An antibody approaching this site on a TfoX N-terminal domain-containing protein from Rhodospirillales faced a chemically mixed surface. Acidic side chains, an arginine-rich loop and greasy aromatic groups were spread over helices, strands and loops, and covering a charge without offering it a partner generally costs energy. All the structures and changes in binding described here came from computation, and none was seen in an experiment.

The target sequence was: MLPSSFVGHVLDLLRPLGGVSARRMFGGYGLYKDGLMFALIAEDILYFKADTATEPSFRSAGMHPFTYRRRGRRTPVVMSYWEASPELFDDAEAMARWAARALDAAGRARKSGPTRPKPAPQNF

The starting antibody Fv was: VH: QVQLKESGPGILQPSQTLSLTCSFSGFSLRIKLGRNSWIRQPSGKGLEWLAHIELDDEKSYNPSLKSRLKISKDTSNNQVFLKITSVDTADTATYYCVQYPRDYWGQGTSVTVSS VL: DIVLTQSPGSLAVSLGQRATISCRASESVDDGFISRLHWYQQKPGQPPKLLIYRAFNRASGIPDRFSGSGSRTDFTLTINPVEADDVATYYCQQFDHFRVTFGAGTKLEIK

The predicted pose of the binder on its target:
């Protein structure tokens, strides 16, 4: 199955990072570099991995975390992936900086939390 | 910030071709990456989807109107177009352009087909 | 094509009370945990405004008195409490890869 046109364009924008790949998941795609999932794409919106160090930057820019509801659950699951500002798609240097911050956050999460890589969700 | 503005003839006669333009402002590559639709609404009635164009120029049309519709875009000038051939009074409506996924809507342009 | 059936067609609610609007799809609009069902508010002379996307997510700037629920084929928009500014027509919409479908709309009035 071919990735969407949006996924292809995001991969093109992120080419300067090197070694970025997309894997089908969540009814969308996870973006990986060096075994770290640092971004996801759902319904043609790009979300970057964030942590307590970087979340304030997303929040102050008015961006929101990716959220979904598990079947039969009242409380939505809020993932630590926050929407990339639309303006980044017009600014390759800023896009690369935010992607690098997302990679750093993914690396920190591996070191400070559970030690195994986060598996692809079985159900979105 | 992204803004969309529809433009069209205002008034036209039955059997003519209605040509609509959606112009985008607020420099964003998302205009070029967005999925775009045309939707119309006759006065006092509901919303009717007309046509959609994807990033890769894949197009889809409302089946009941497909033979009369043509959607296209010009990414170099940040514009999306809709043509409706052989108009009649049933085509009188406000016409909106919309960009997904963020659901940017234009203000709409009124079109009257008078006979 | 997926048909969206809204009920009721019109609704009169006292200020401060709860309004509930239903949208039923002729087939499931779910893709995994994501329901591709959205809610719009339209006031006279204005374009529609996105209220709720993917069944329960409030769009930016939408107050939390607007909420959405449901999955698969049965969806609900709830406005609680209803305020005077909420007088409008409300539409549900689904968008799959190639088709956009709207419900016929529900007109909300203050009684």
């Amino acid at each position: 199955m071919l990735p969407s046109s949006f996924v292809g364009h995001v991969l093109d924008l992120l080419r300067p990072l090197g070694g970025v790949s997309a894997r089908r998941m969540f009814g969308g795609y996870g973006l990986y570099k060096d075994g770290l999932m640092f971004a996801l794409i759902a319904e043609d919106i790009l979300y970057f991995k964030a942590d307590t160090a970087t979340e304030p930057s997303f929040r102050s820019a008015g961006m929101h975390p990716f959220t979904y509801r598990r079947r039969g659950r009242r409380t939505p699951v809020v993932m630590s992936y926050w929407e990339a500002s639309p303006e980044l798609f017009d600014d390759a240097e800023a896009m690369a900086r935010w992607a690098a911050r997302a990679l750093d956050a993914a690396g920190r999460a591996r070191k400070s939390g559970p030690t195994r890589p986060k598996p692809a969700p079985q159900n979105f | 910030q992204v803004q969309l503005k529809e433009s069209g003839p205002g008034i036209l006669q039955p059997s003519q071709t209605l040509s609509l333009t959606c112009s985008f402002s607020g420099f964003s590559l998302r205009i070029k990456l967005g999925r775009n639709s045309w939707i119309r609404q006759p006065s006092g009635k509901g919303l009717e989807w007309l046509a959609h164009i994807e990033l890769d120029d894949e197009k889809s049309y409302n089946p009941s109107l497909k033979s009369r519709l043509k959607i296209s875009k010009d990414t170099s000038n940040n514009q999306v177009f809709l043509k409706i051939t052989s108009v009649d009074t049933a085509d009188t409506a406000t016409y909106y352009c919309v960009q997904y996924p963020r659901d940017y809507w234009g203000q709409g342009t009124s079109v009257t087909v008078s006979s | 094509d997926i048909v969206l059936t809204q009920s009721p067609g019109s609704l009169a609610v006292s200020l401060g009370q709860r309004a509930t609007i239903s949208c039923r799809a002729s087939e499931s609009v779910d893709d995994g945990f994501i329901s591709r069902l959205h809610w719009y508010q339209q006031k006279p002379g204005q374009p529609p405004k996105l209220l709720i996307y993917r069944a329960f997510n409030r769009a930016s700037g939408i107050p939390d008195r607007f909420s959405g629920s449901g999955s698969r084929t049965d969806f609900t928009l709830t406005i609680n409490p209803v305020e005077a500014d909420d007088v409008a027509t409300y539409y549900c919409q689904q968008f799959d890869h190639f088709r956009v479908t709207f419900g016929a709309g529900t007109k909300l009035e203050i009684k």

Residues are numbered sequentially along each chain, not by an antibody convention. The starting design, which the model could not place on the target with confidence, served as the first lead.

Heavy-chain Arg30Asp, in CDR-H1, underperformed the starting design in silico. It replaced a long, positive side chain with a short, negative one, but neither version had a reliable pose, so no particular contact could be blamed. Arg30 stayed.

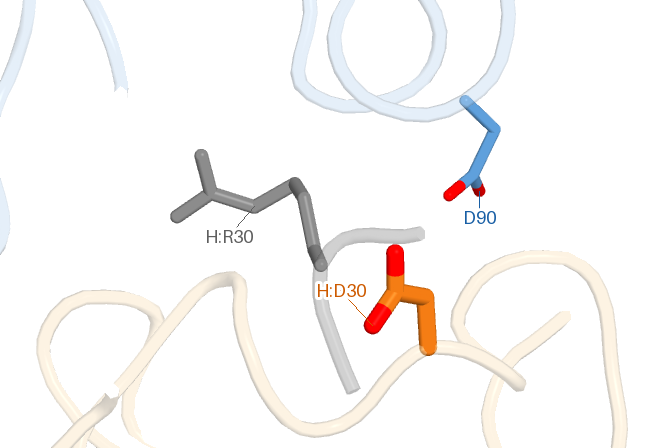
Heavy-chain Arg30Asp near target Asp90, with the old binder laid onto the new pose, the old side chain in gray, the new one in orange and the target in blue. Dashes in these pictures mark polar contacts in a single prediction; the text follows the consensus of the predictions, so the two can differ.

Heavy-chain Ser28Thr, in the same loop, outperformed the starting design in silico and became the current lead. The antibody now had a pose that could be interpreted, in which Thr28 only grazed target Asp90. So light a touch hardly explained the gain. Threonine's branched side chain may have restricted the loop to a more suitable shape.

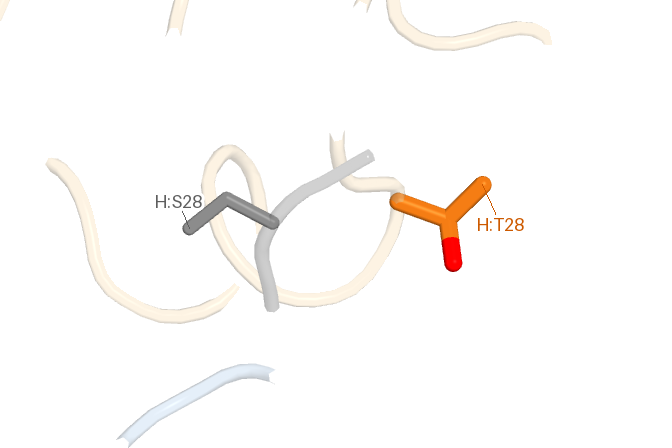
Heavy-chain Ser28Thr, with the old binder laid onto the new pose and no target residue near enough to be drawn.

With light-chain Asn57Leu, in CDR-L2, the mutant outperformed the current lead in silico and replaced it. Asparagine had merely brushed target Thr67, whereas leucine packed against it, plausibly because a nonpolar side chain suited the threonine's methyl group. Elsewhere, light-chain Ile34 came to rest on target Phe66, while heavy-chain Arg35 lost its packing against target Asp44.

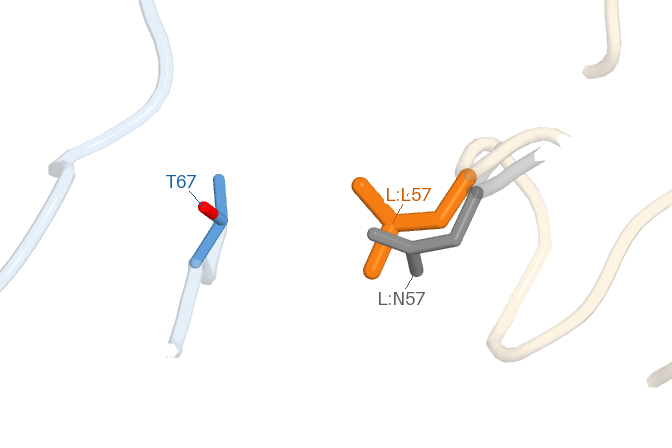
Light-chain Asn57Leu beside target Thr67.

The CDR-H2 mutant heavy-chain Leu55Tyr performed about level with the current lead in silico. Leucine had lain against Ser5, Phe6 and His9 on the target's N-terminal helix. Tyrosine still met Ser5 and His9 and added a hydrogen bond to His9, but it left Phe6, and heavy-chain Leu33 lost its own contact with His9. The polar gain and the packing losses appeared to cancel, and Leu55 was retained.

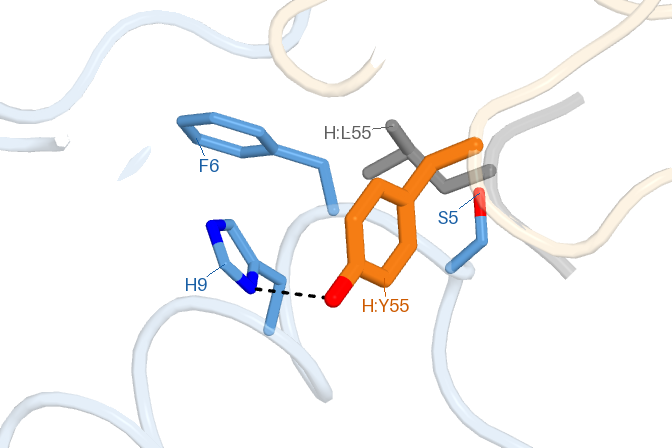
Heavy-chain Leu55Tyr with target Ser5, Phe6 and His9.

Heavy-chain Pro101Gly, in CDR-H3, underperformed by a wide margin in silico. The proline ring had packed against target Asp44 and Ile45, and glycine, having no side chain, barely reached Ile45. Heavy-chain Ile31 picked up target Phe89, but heavy-chain Leu33 lost target His9. The mutation probably both opened a gap and loosened a loop that proline had held stiff, and it was discarded.

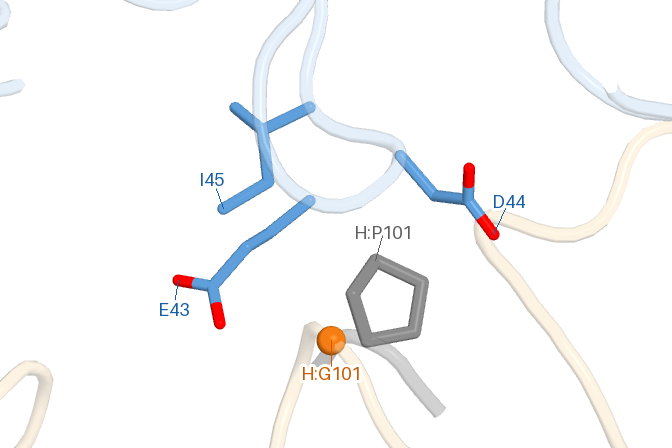
Heavy-chain Pro101Gly with target Glu43, Asp44 and Ile45.

Together, heavy-chain Arg102Tyr + light-chain Asp31Glu outperformed the current lead in silico, and both were carried forward. Tyr102 packed on target Pro86 as arginine had, though an aromatic face is generally a good partner for a proline ring. In CDR-L1, Asp31 had skimmed target Arg24, Gly27 and Phe124, and Glu31 was similarly peripheral, near Phe26 and Phe124.

The more visible change came at heavy-chain Arg30, which gained packing on target Phe6 and Phe89 and a hydrogen bond to the backbone of target Asp44. Meanwhile, light-chain Arg54 lost a hydrogen bond to target Tyr47. This mutant alone could not show which mutation was responsible.

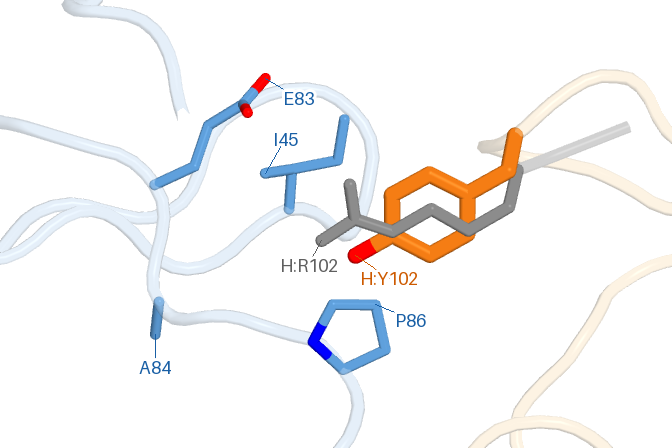
Heavy-chain Arg102Tyr with target Ile45, Glu83, Ala84 and Pro86.

In silico, heavy-chain Leu29Arg + heavy-chain Tyr102Met underperformed severely, and neither mutation was kept. Leu29 had packed on target Phe89 while its backbone hydrogen-bonded to target Asp90, and Tyr102 had covered target Pro86. The mutant could no longer be placed with confidence. Putting a charge at a greasy contact and removing an aromatic ring could each have hurt, but their effects could not be separated.

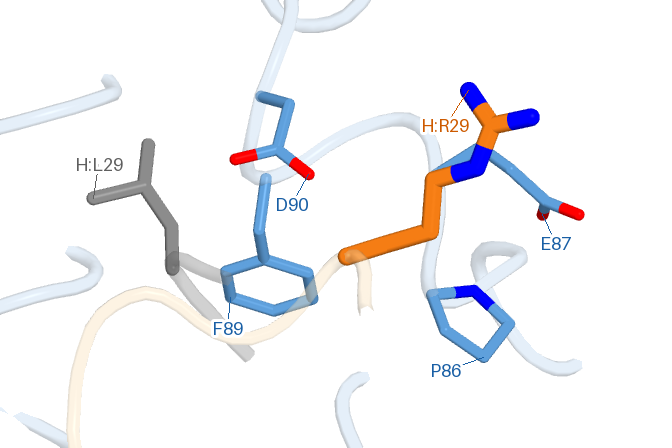
Heavy-chain Leu29Arg, with the mutant laid onto the earlier design's pose, near target Pro86, Glu87, Phe89 and Asp90.

Heavy-chain Asp56His, in CDR-H2, underperformed the current lead in silico. Histidine packed on target Ser5, which aspartate had scarcely touched, and light-chain Arg54 recovered its hydrogen bond to target Tyr47. However, the neighboring heavy-chain Leu55 came away from target Phe6. A closer contact with a small polar residue may have been a poor exchange for that hydrophobic one, so Asp56 remained.

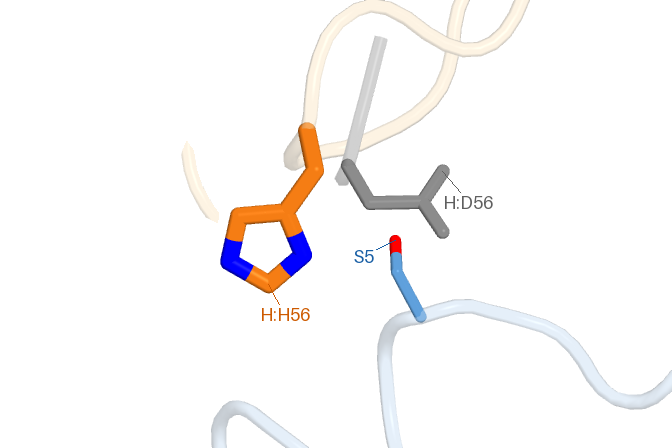
Heavy-chain Asp56His beside target Ser5.

The CDR-H1 mutation heavy-chain Gly34Thr underperformed in silico and was dropped. Neither residue made a lasting contact with the target, yet heavy-chain Arg30 lost both its packing on target Phe6 and its hydrogen bond to the target Asp44 backbone. Glycine allows backbone angles that threonine disfavors, so the damage was probably indirect, through the shape of the loop.

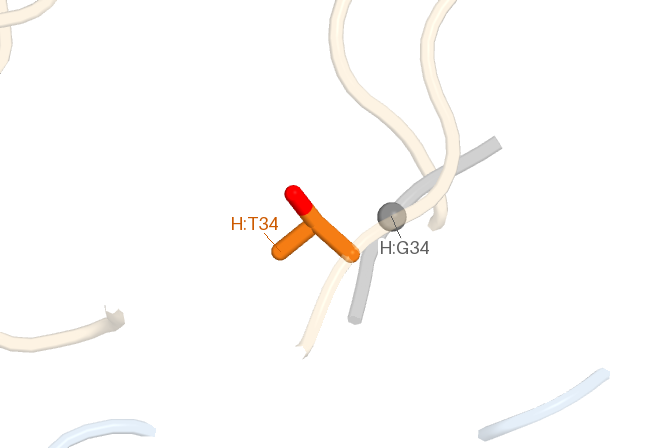
Heavy-chain Gly34Thr, with no target residue near enough to be drawn.

Heavy-chain Glu54Asp, in CDR-H2, left performance in silico essentially unchanged. Glutamate had sat close to the like charge of target Asp44, while the shorter aspartate had no stable target contact, and heavy-chain Asp56 gained a hydrogen bond to target Ser5. Both changes looked helpful, so the contacts did not explain the tie. The current lead kept Glu54.

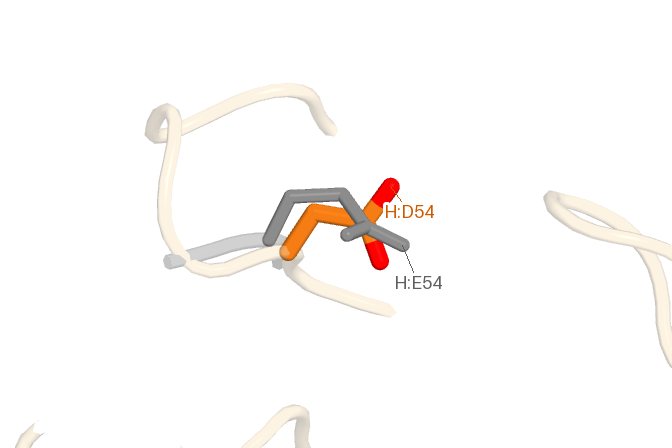
Heavy-chain Glu54Asp, with no target residue close enough to appear.

Carrying heavy-chain Arg35Asn in CDR-H1, the next mutant underperformed in silico. In the current lead, Arg35 packed against target Asp44 and formed a salt bridge with it. Asparagine offered only a neutral hydrogen bond to that residue, and the return of the bond between light-chain Arg54 and target Tyr47 did not compensate. The carboxylate seemed to prefer a long, positively charged partner, and Arg35 stayed.

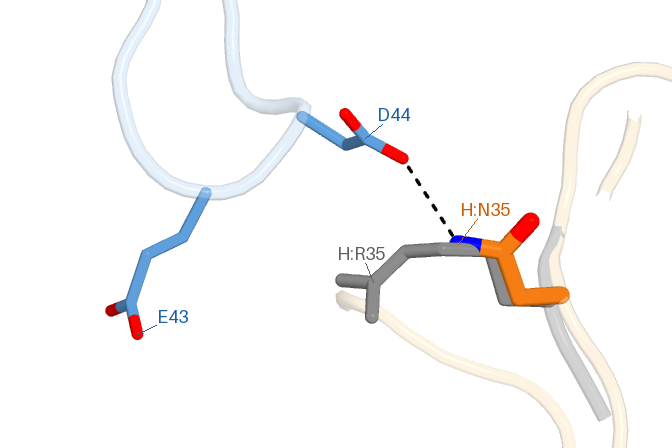
Heavy-chain Arg35Asn with target Glu43 and Asp44.

The reversion heavy-chain Tyr102Arg underperformed the current lead in silico. Arginine still packed on target Pro86, and light-chain Arg54 again bonded to target Tyr47, but heavy-chain Arg30 lost target Phe6 and its hydrogen bond to the target Asp44 backbone. Because light-chain Glu31 was still present, this mutant isolated a benefit of Tyr102, which was retained. The tyrosine may have helped largely by keeping Arg30 well seated.

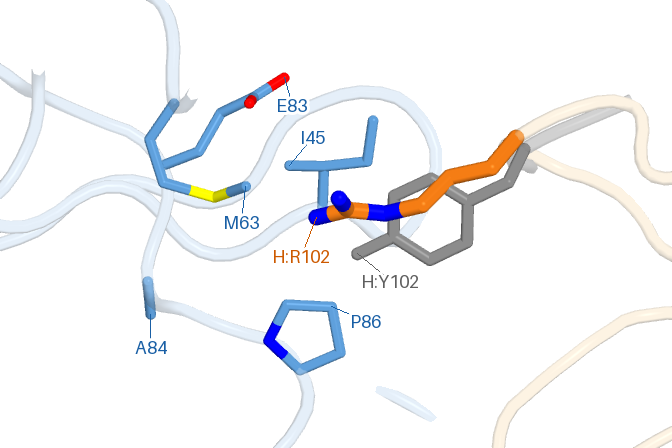
Heavy-chain Tyr102Arg with target Ile45, Met63, Glu83, Ala84 and Pro86.

Heavy-chain Asp56Met + light-chain Phe33Trp greatly underperformed in silico. Met56, like the aspartate, hardly touched target Ser5. In CDR-L1, Trp33 kept phenylalanine's packing on target Tyr68 and Arg70 and extended it to Arg71 and Phe124. Light-chain Glu31 gained a salt bridge to target Arg24, and light-chain Arg54 gained packing on target Glu43 and a hydrogen bond to target Tyr47.

Against all this, heavy-chain Arg30 lost target Phe6, Phe89 and the Asp44 backbone. The light-chain gains may have come at the expense of a more valuable heavy-chain fit, although neither mutation could be singled out. Both were rejected.

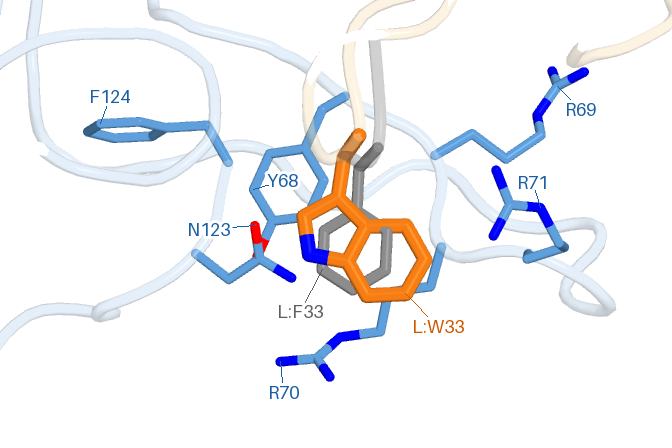
Light-chain Phe33Trp with target Tyr68, Arg69, Arg70, Arg71, Asn123 and Phe124.

The combination heavy-chain Pro101Trp + light-chain Leu57Asn underperformed drastically in silico and was not adopted. Pro101 had packed on target Asp44 and Ile45, and Leu57 on target Thr67, but the mutant had no trustworthy pose. Tryptophan may have been too bulky or too permissive of loop motion to replace proline. Yet the return to asparagine also undid an earlier gain, so tryptophan could not take all the blame.

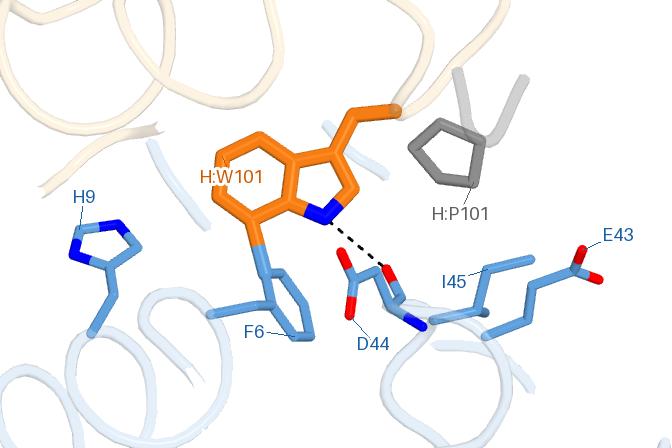
Heavy-chain Pro101Trp with target Phe6, His9, Glu43, Asp44 and Ile45.

The best design overall therefore carried heavy-chain Ser28Thr + Arg102Tyr and light-chain Asp31Glu + Asn57Leu. It far outperformed the starting design in silico, although confidence in its predicted interface was only moderate.

Its sequence was: VH: QVQLKESGPGILQPSQTLSLTCSFSGFTLRIKLGRNSWIRQPSGKGLEWLAHIELDDEKSYNPSLKSRLKISKDTSNNQVFLKITSVDTADTATYYCVQYPYDYWGQGTSVTVSS VL: DIVLTQSPGSLAVSLGQRATISCRASESVDEGFISRLHWYQQKPGQPPKLLIYRAFLRASGIPDRFSGSGSRTDFTLTINPVEADDVATYYCQQFDHFRVTFGAGTKLEIK

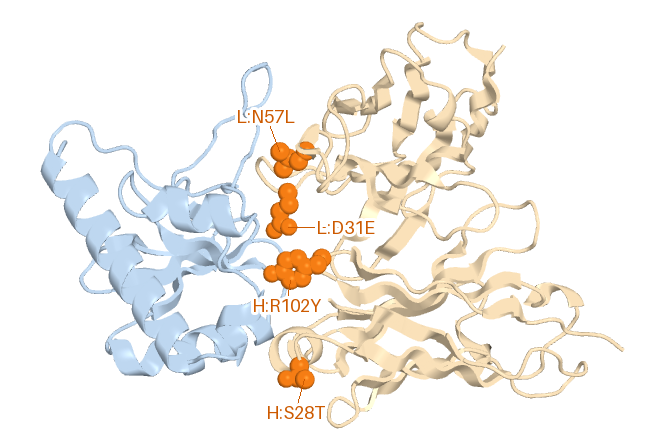
The whole final complex, with the target in pale blue, the binder in pale orange and the side chains that differ from the start as orange spheres.

On the target's helices, the predictions favored nonpolar cover: heavy-chain Leu29 on Phe89, heavy-chain Leu33 on Phe6 and His9, heavy-chain Leu55 (or a comparable tyrosine) near Ser5, and an aromatic heavy-chain Tyr102 on Pro86. Heavy-chain Arg30 linked these patches, laying its long side chain against target Phe6, Pro86 and Phe89 while hydrogen-bonding to the target Asp44 backbone.

At the target's acidic turn, the predictions favored a positive heavy-chain Arg35 opposite Asp44 and a compact, rigid heavy-chain Pro101 against Asp44 and Ile45. Light-chain Arg36 and Arg54 formed salt bridges with target Glu43, though neither was varied. Hydrophobic light-chain residues completed the modelled interface, with Leu57 on target Thr67, Phe33 and Phe56 along the target loop around Tyr68, and Ile34 on target Phe124.

The predictions argued against removing heavy-chain Pro101, neutralizing heavy-chain Arg35, enlarging heavy-chain Gly34 or Asp56, and accepting new peripheral contacts at the cost of those made by heavy-chain Arg30. Above all, they favored keeping the heavy-chain loops seated around target Phe6, Asp44, Pro86 and Phe89.